Mutating a minibinder against a DUF1285 protein

The target, a DUF1285 domain-containing protein from Alphaproteobacteria: MTQNLEEFDIHIASDGRWFHQGGEIKRPAIIKLFASVLSRDENGRYWLTTPVEKGEVTVEDAPFIITGLNSIHDVGEENPRLEMVDNVDRDFILGSGHPIFFKKDEKQGQTPYLRLNDGLTAKITRPVYYQLMDMVTHNSKGEMGVWSADEFIVLHT

The starting binder, a 67-residue helical design: DDEDDEEESAEERRRLLRLLRAGDPGLEDEFMEELARGFLNHNLSTADAIRLYDEFIDRVEERERRR

Predicted structure:
């Protein structure tokens, strides 16, 4: 009668790998499909929700990883749009709609994250953050940051 | 009517099963489109989606071994 309660059992590791019942899901297309129905509720719990299923997902750190950065200069625009790419090949323009924030490590410093849609987040990988640091400048107030989509995004170091 | 929705769903299931049985690596994108349709709009669970995709890959590998 009742299905095995462990059949759902999806876990997202801190490096962005997905697991089902302890086995790594290695196919990007499946991960992207599942990502499309991932949500985070007001209590910080994560869910996959479909017409027939609602299961809780355990997430170690952030559910997604930013693996790429592109600088796009549109004709006639003074500043570029900085496009962040996550591990399921979705694109997000850095700016007030998708800001960078940091989580403090009490001992060492801060780990950068990108806010995605609906309360979901992505951890920014070190190579991407180094690319971003190569673009830093200072605004008229002396704050260190980058320009994206005509917004100045303040960065921490 | 409701009959049109049921016929459409049954046809989608038949397409998915045909693609699965074929195990053709050249049709992987088409298989994923049908799998996603079943997962997002119909009755496929996360476990089903994983199982069916793994089965598709198994058939692709079996087909390649016969070459």
């Amino acid at each position: 009668m009742t299905q095995n309660l462990e059949e759902f059992d999806i876990h997202i590791a801190s490096d962005g790998r997905w697991f089902h019942q302890g086995g790594e899901i290695k196919r990007p297309a499946i991960i992207k499909l599942f990502a499309s129905v991932l949500s985070r509720d007001e209590n910080g719990r994560y869910w996959l929700t479909t017409p027939v299923e609602k299961g809780e997902v355990t997430v170690e750190d952030a559910p997604f990883i930013i693996t790429g950065l592109n600088s796009i200069h549109d004709v006639g625009e003074e500043n570029p749009r900085l496009e962040m790419v996550d591990n399921v090949d979705r694109d997000f323009i850095l700016g007030s709609g998708h800001p960078i924030f940091f989580k403090k490590d009490e001992k060492q410093g801060q780990t950068p994250y990108l806010r995605l849609n609906d309360g979901l987040t992505a951890k920014i990988t070190r190579p991407v953050y180094y690319q971003l640091m190569d673009m830093v400048t200072h605004n008229s107030k002396g704050e260190m940051g980058v320009w994206s989509a005509d917004e100045f995004i303040v960065l921490h170091t | 009517d409701d009959e049109d929705d049921e016929e459409e769903s049954a046809e989608e299931r038949r397409r998915l099963l045909r693609l699965l049985r074929a195990g053709d690596p050249g049709l992987e994108d088409e298989f994923m489109e049908e799998l996603a349709r079943g997962f997002l709009n119909h009755n496929l669970s996360t476990a089903d989606a994983i199982r069916l995709y793994d089965e598709f890959i198994d058939r692709v590998e079996e087909r390649e071994r016969r070459r």

The site centered on a hydrophobic helical patch of the target, formed by A29, I30, L33, F34 and V37, with H20, R27 and E53 around its rim. The binder's second helix laid M32, A36, F39 and L40 on this patch. From its third helix, A49 and I50 met target F34, Y53 and I57 met target R27, and T46 hydrogen-bonded to target E53 through both backbone and side chain.

All structures and effects on binding described here were computed rather than measured. Each trial was compared with the reference, the best design up to that point.

The first trial made S45R and T46S, and the predicted effect on binding was an improvement. In the loop before the third helix, binder S45 had only grazed target E53, whereas arginine packed against it, plausibly helped by the opposite charge. Serine at 46 gave up threonine's packing on target F8 and E53 but kept the hydrogen bonds and the contact with F34. Either mutation could have been responsible, and both entered the reference.

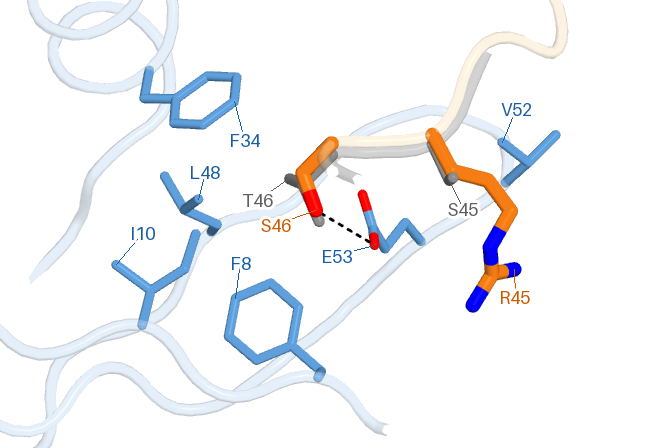
T46S and S45R with target F8, F34, V52 and E53; in the close-ups, old side chains are gray, new ones orange and target residues blue. Dashes in these pictures mark polar contacts in a single prediction; the text follows the consensus of the predictions, so the two can differ.

Next came G26E, H42Y and I57M, which were computed to be about neutral. Binder position 26 made no steady contact either way, tyrosine at 42 brushed target P51 and V52 as histidine had, and methionine took over isoleucine's packing on target R27. The reference stood.

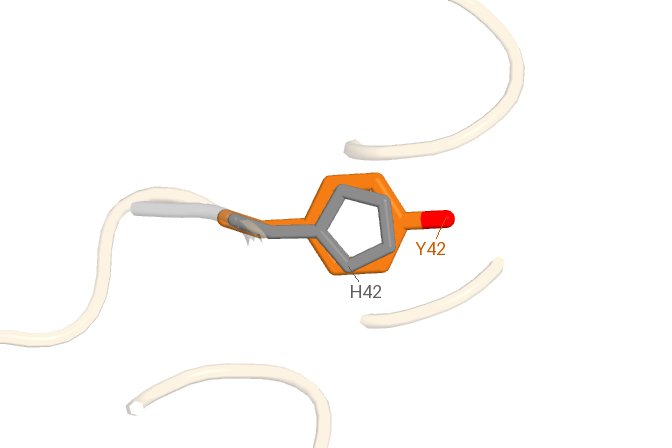
H42Y, with no target residue close enough to be drawn.

Given L35F, A36L and N43D, the binder was predicted to bind far worse, and no reliable complex emerged. Binder L35 and N43 had been marginal to the interface, but A36 had sat directly on target L33. Leucine may have been too large there, though the mutations were not tested separately.

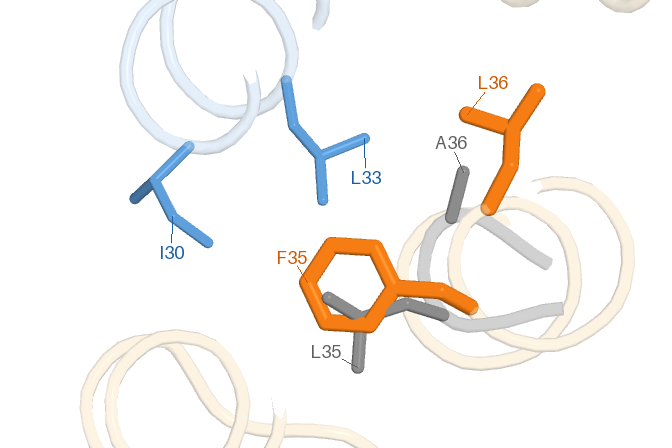
L35F and A36L with target I30 and L33.

The S46Y, I50L and I57Y mutant looked like a step backward in the prediction. Tyrosine at 46 reached target F8, I10 and H20 and hydrogen-bonded to H20 and the D9 backbone, but lost the side-chain bond to E53. Binder E61 gained a salt bridge to target R27, on which Y57 still packed. Meanwhile, leucine at 50 traded target F34 for I30, and binder A49 also left F34. The new contacts may not have repaid the looser hold on F34 and E53.

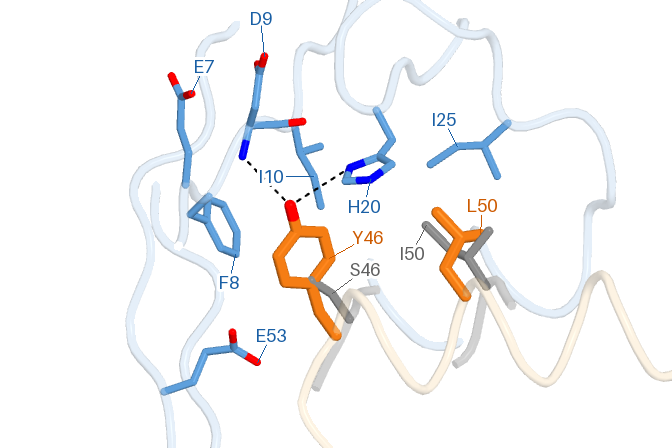
S46Y and I50L with target F8, D9, I10, H20, I25 and E53.

H42T, N43V and A47Y together sharply reduced predicted affinity, leaving the binder's placement uncertain. The original residues had only skimmed target P51, V52 and H20, so lost contacts hardly explain this. Two beta-branched residues might have strained the binder's loop, or tyrosine might have been crowded at 47.

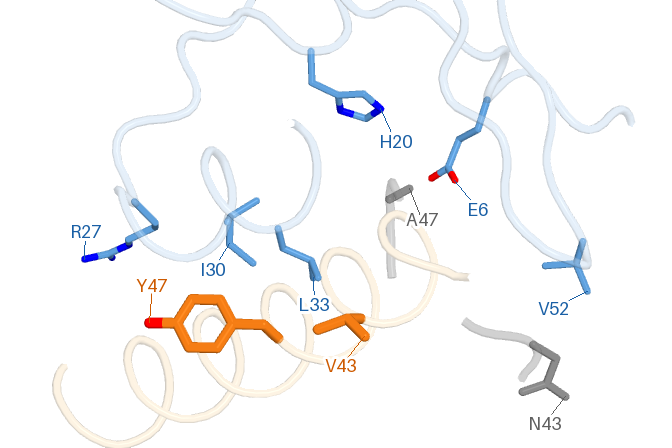
A47Y and N43V laid onto the earlier design's pose, with target E6, H20 and V52.

Between the reference and the M32A, L35Y and L40D variant, the better predicted binder was the reference, by far. The variant could not be placed with confidence. Binder M32 had covered target A29 and L33, and L40 had also rested on L33. Shortening one and charging the other probably spoiled that hydrophobic cover, while the part played by tyrosine at the peripheral position 35 was unclear.

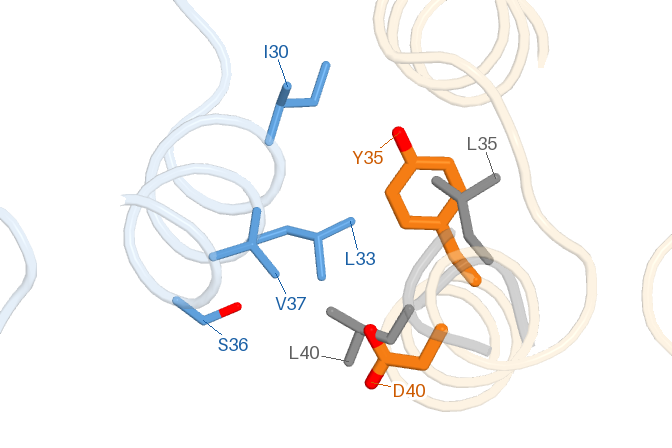
L40D and L35Y with target I30, L33, S36 and V37.

For L40F, N41M and S46I, the computed effect was a large reduction in binding. Phenylalanine at 40 added target V37 to its contact with L33, but binder A36 came off L33. Methionine at 41 lost a faint contact with target P51, and binder N43 settled on V52. Isoleucine at 46 packed more widely, reaching target F8, L48 and T50, yet had no hydroxyl to offer E53. As with tyrosine, extra packing at 46 may have been a poor exchange for that hydrogen bond.

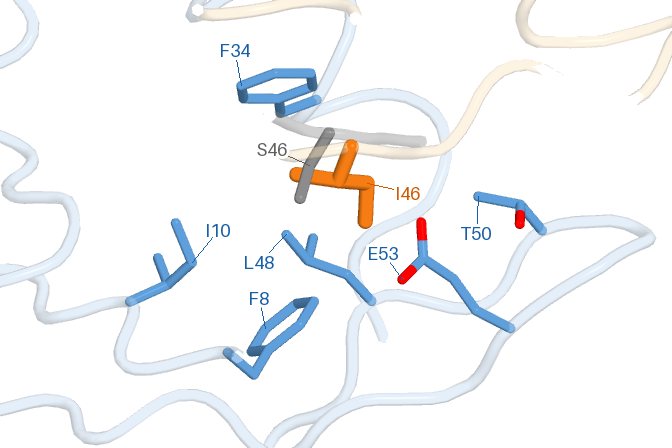
S46I with target F8, F34, L48, T50 and E53.

Pairing A10R with I57M had essentially no predicted effect. Binder position 10, in the first helix, stayed clear of the target, and methionine again lay on target R27.

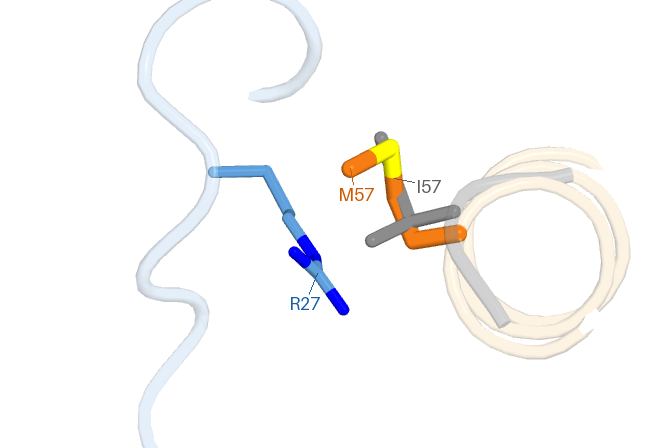
I57M with target R27.

With D4E and I57M, the binder was expected to bind much as before. Neither acid at position 4 engaged the target, and the R27 contact persisted, suggesting that either aliphatic side chain at 57 could rest along the arginine's stem.

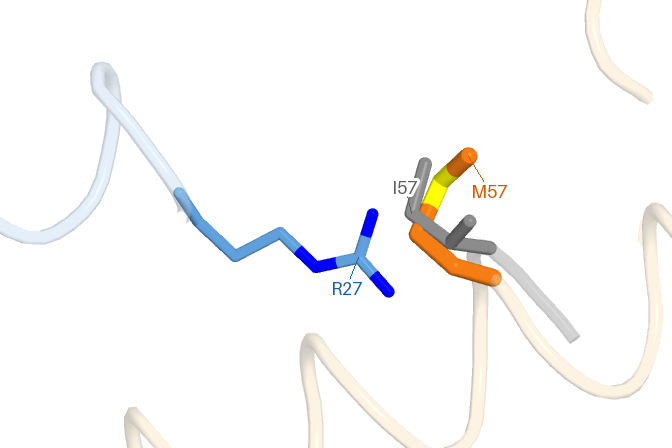
I57M beside target R27.

The S9A, A47S and D48E mutant looked like an improvement in the models. Binder A47 had been only lightly in touch with target H20, whereas serine packed against target E6 and hydrogen-bonded to it. Positions 9 and 48 made no steady contact before or after. The new bond is the visible explanation, but alanine and glutamate also favor helices more than the residues they replaced. All three mutations were carried into the reference.

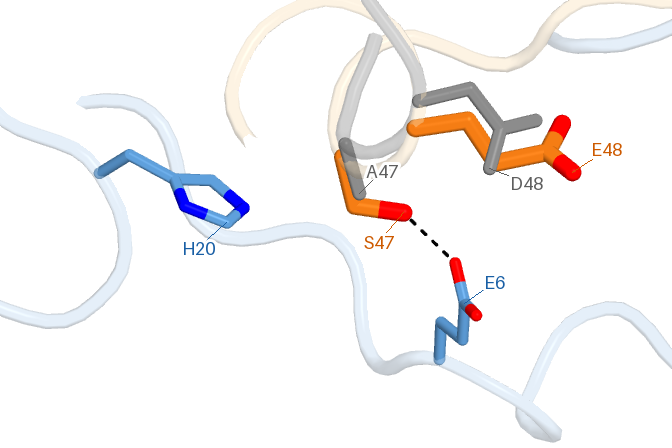
A47S and D48E with target E6 and H20.

E28D with S47R was strongly affinity-reducing in the calculation, which found no convincing arrangement of the pair. Binder E28 had been off the interface, while S47 had bonded to target E6. Arginine might seem a natural partner for that glutamate, but may have been too long for the space. Aspartate could also have weakened the second helix.

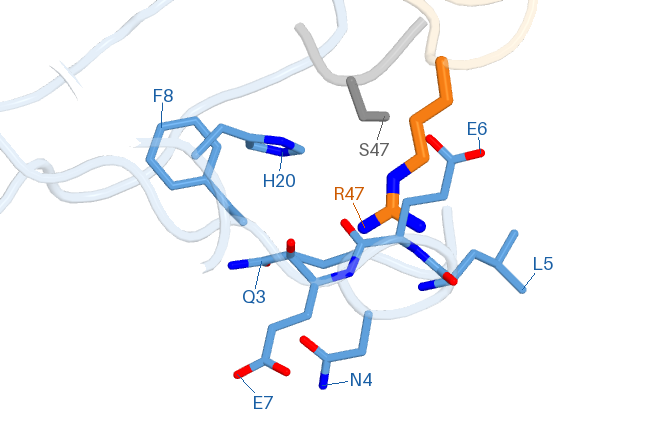
S47R laid onto the earlier design's pose, with target E6, E7, F8 and H20.

When F39L, R45M and I50R were set against the reference, the prediction heavily favored the reference and gave the variant no dependable pose. Binder F39 had spanned target L33, F34, V37 and T50, a surface leucine would struggle to cover. Methionine could not reproduce the hydrogen bond that R45 by then made to the target V52 backbone. Arginine at 50 brought charge to where isoleucine had met target H20, I25 and F34. Any of these could have been costly.

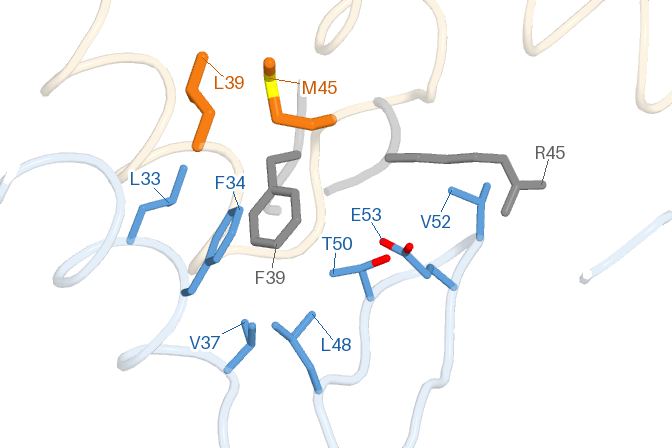
F39L and R45M laid onto the earlier design's pose, with target L33, F34, V37, T50 and V52.

The modelled effect of F39Y, L40Y and R51Y was a reduction in binding. Y39 kept the phenylalanine's partners, and Y40 added packing on target V37 and a hydrogen bond to S36. Y51 went from arginine's slight contact with target E6 to packing on H20 and bonding to Q21. However, binder A36 lost target L33 and A49 lost F34. A36 had also lifted off alongside L40F, so an aromatic ring at 40 may prop the helix away from the patch.

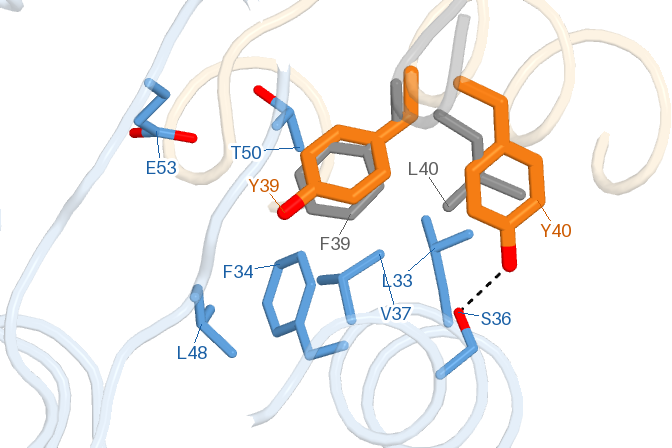
F39Y and L40Y with target L33, F34, S36, V37 and T50.

D29E, R37D and I57M came out roughly neutral for predicted binding. Binder positions 29 and 37 remained out of steady contact, and methionine still met target R27. Binder S47 lost its hydrogen bond to target E6 without evident cost, a reason not to credit that bond alone for the earlier gain.

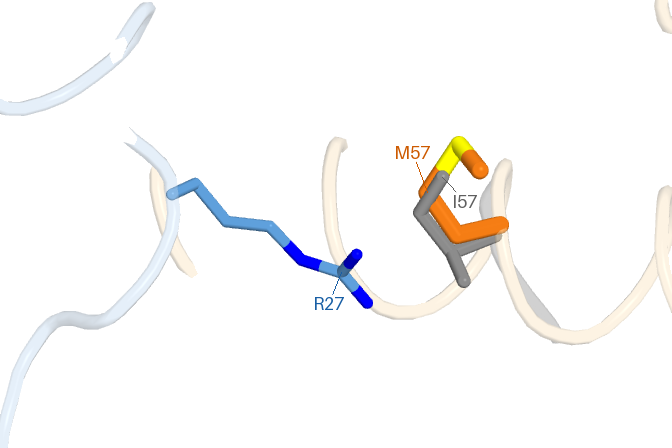
I57M next to target R27.

With I50Y and Y53W, the binder was expected to bind much more weakly, and its position became uncertain. Binder I50 had fitted among target H20, I25 and F34, and Y53 had lain on R27 and I30. Enlarging both, on neighboring turns of one helix, probably overfilled the interface.

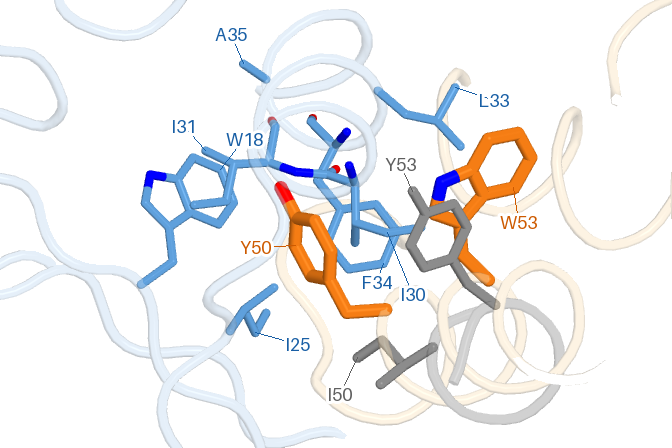
I50Y and Y53W laid onto the earlier design's pose, with target I25, I30 and F34.

The L35P, L44Y and S47A mutant looked like a large step backward computationally, yielding no trustworthy complex. Binder L35 and L44 had only brushed target I30 and V52, and alanine at 47 had been tolerated earlier, although it cannot hydrogen-bond to target E6 through its side chain. Proline within the second helix is the likeliest cause, since it breaks helical hydrogen bonding.

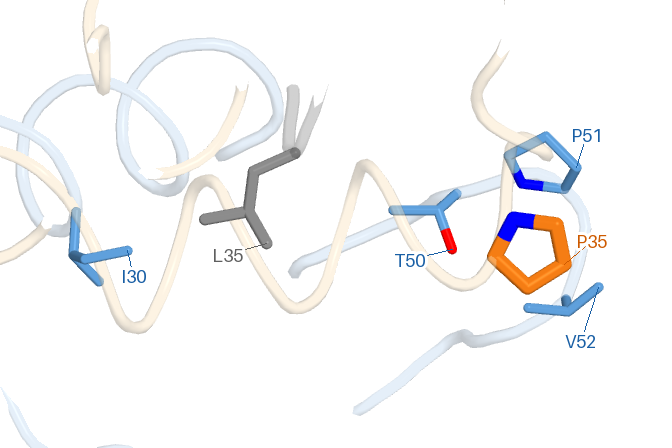
L35P laid onto the earlier design's pose, with target I30, T50, P51 and V52.

F39M, L40A and Y53R lowered predicted affinity greatly, with no well-defined binding mode. They removed the binder's ring from the center of the patch, shortened a side chain covering target L33, and put a positive charge where tyrosine had packed on target R27 and I30. Lost hydrophobic cover and charge repulsion may both have contributed.

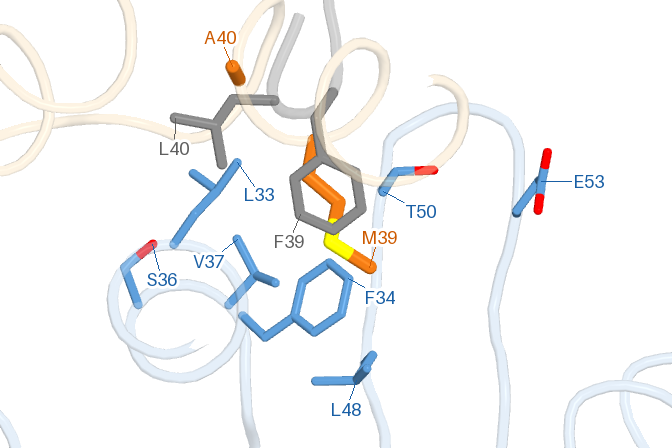
F39M and L40A with target L33, F34, V37 and T50.

The best design overall carried S9A, S45R, T46S, A47S and D48E, and had a confidently modelled interface and better predicted binding than the start: DDEDDEEEAAEERRRLLRLLRAGDPGLEDEFMEELARGFLNHNLRSSEAIRLYDEFIDRVEERERRR

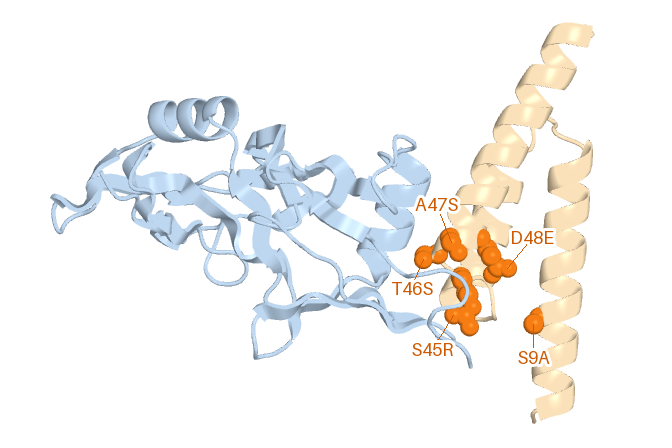
The final complex, with the target pale blue, the binder pale orange and side chains that differ from the start as orange spheres.

The predictions favor a close hydrophobic fit over the target's helical patch, with F39 at its center, M32 on target A29, a small A36 and an aliphatic L40 on target L33, and A49 and I50 on target F34. Binder Y53 covers target I30 and R27, and isoleucine or methionine serves at 57. At the acidic rim, they favor arginine at 45 near target V52 and E53, a small hydroxyl residue at 46 for E53, and serine at 47 beside E6.

Because mutations came in groups, single-position preferences remain inferences. The models argue against bulk at 36, 40, 46, 47 and 50, charge on the hydrophobic face, loss of the ring at 39, and proline in the second helix. Extra contacts at the rim did not pay in variants that loosened the packing on target L33 or F34.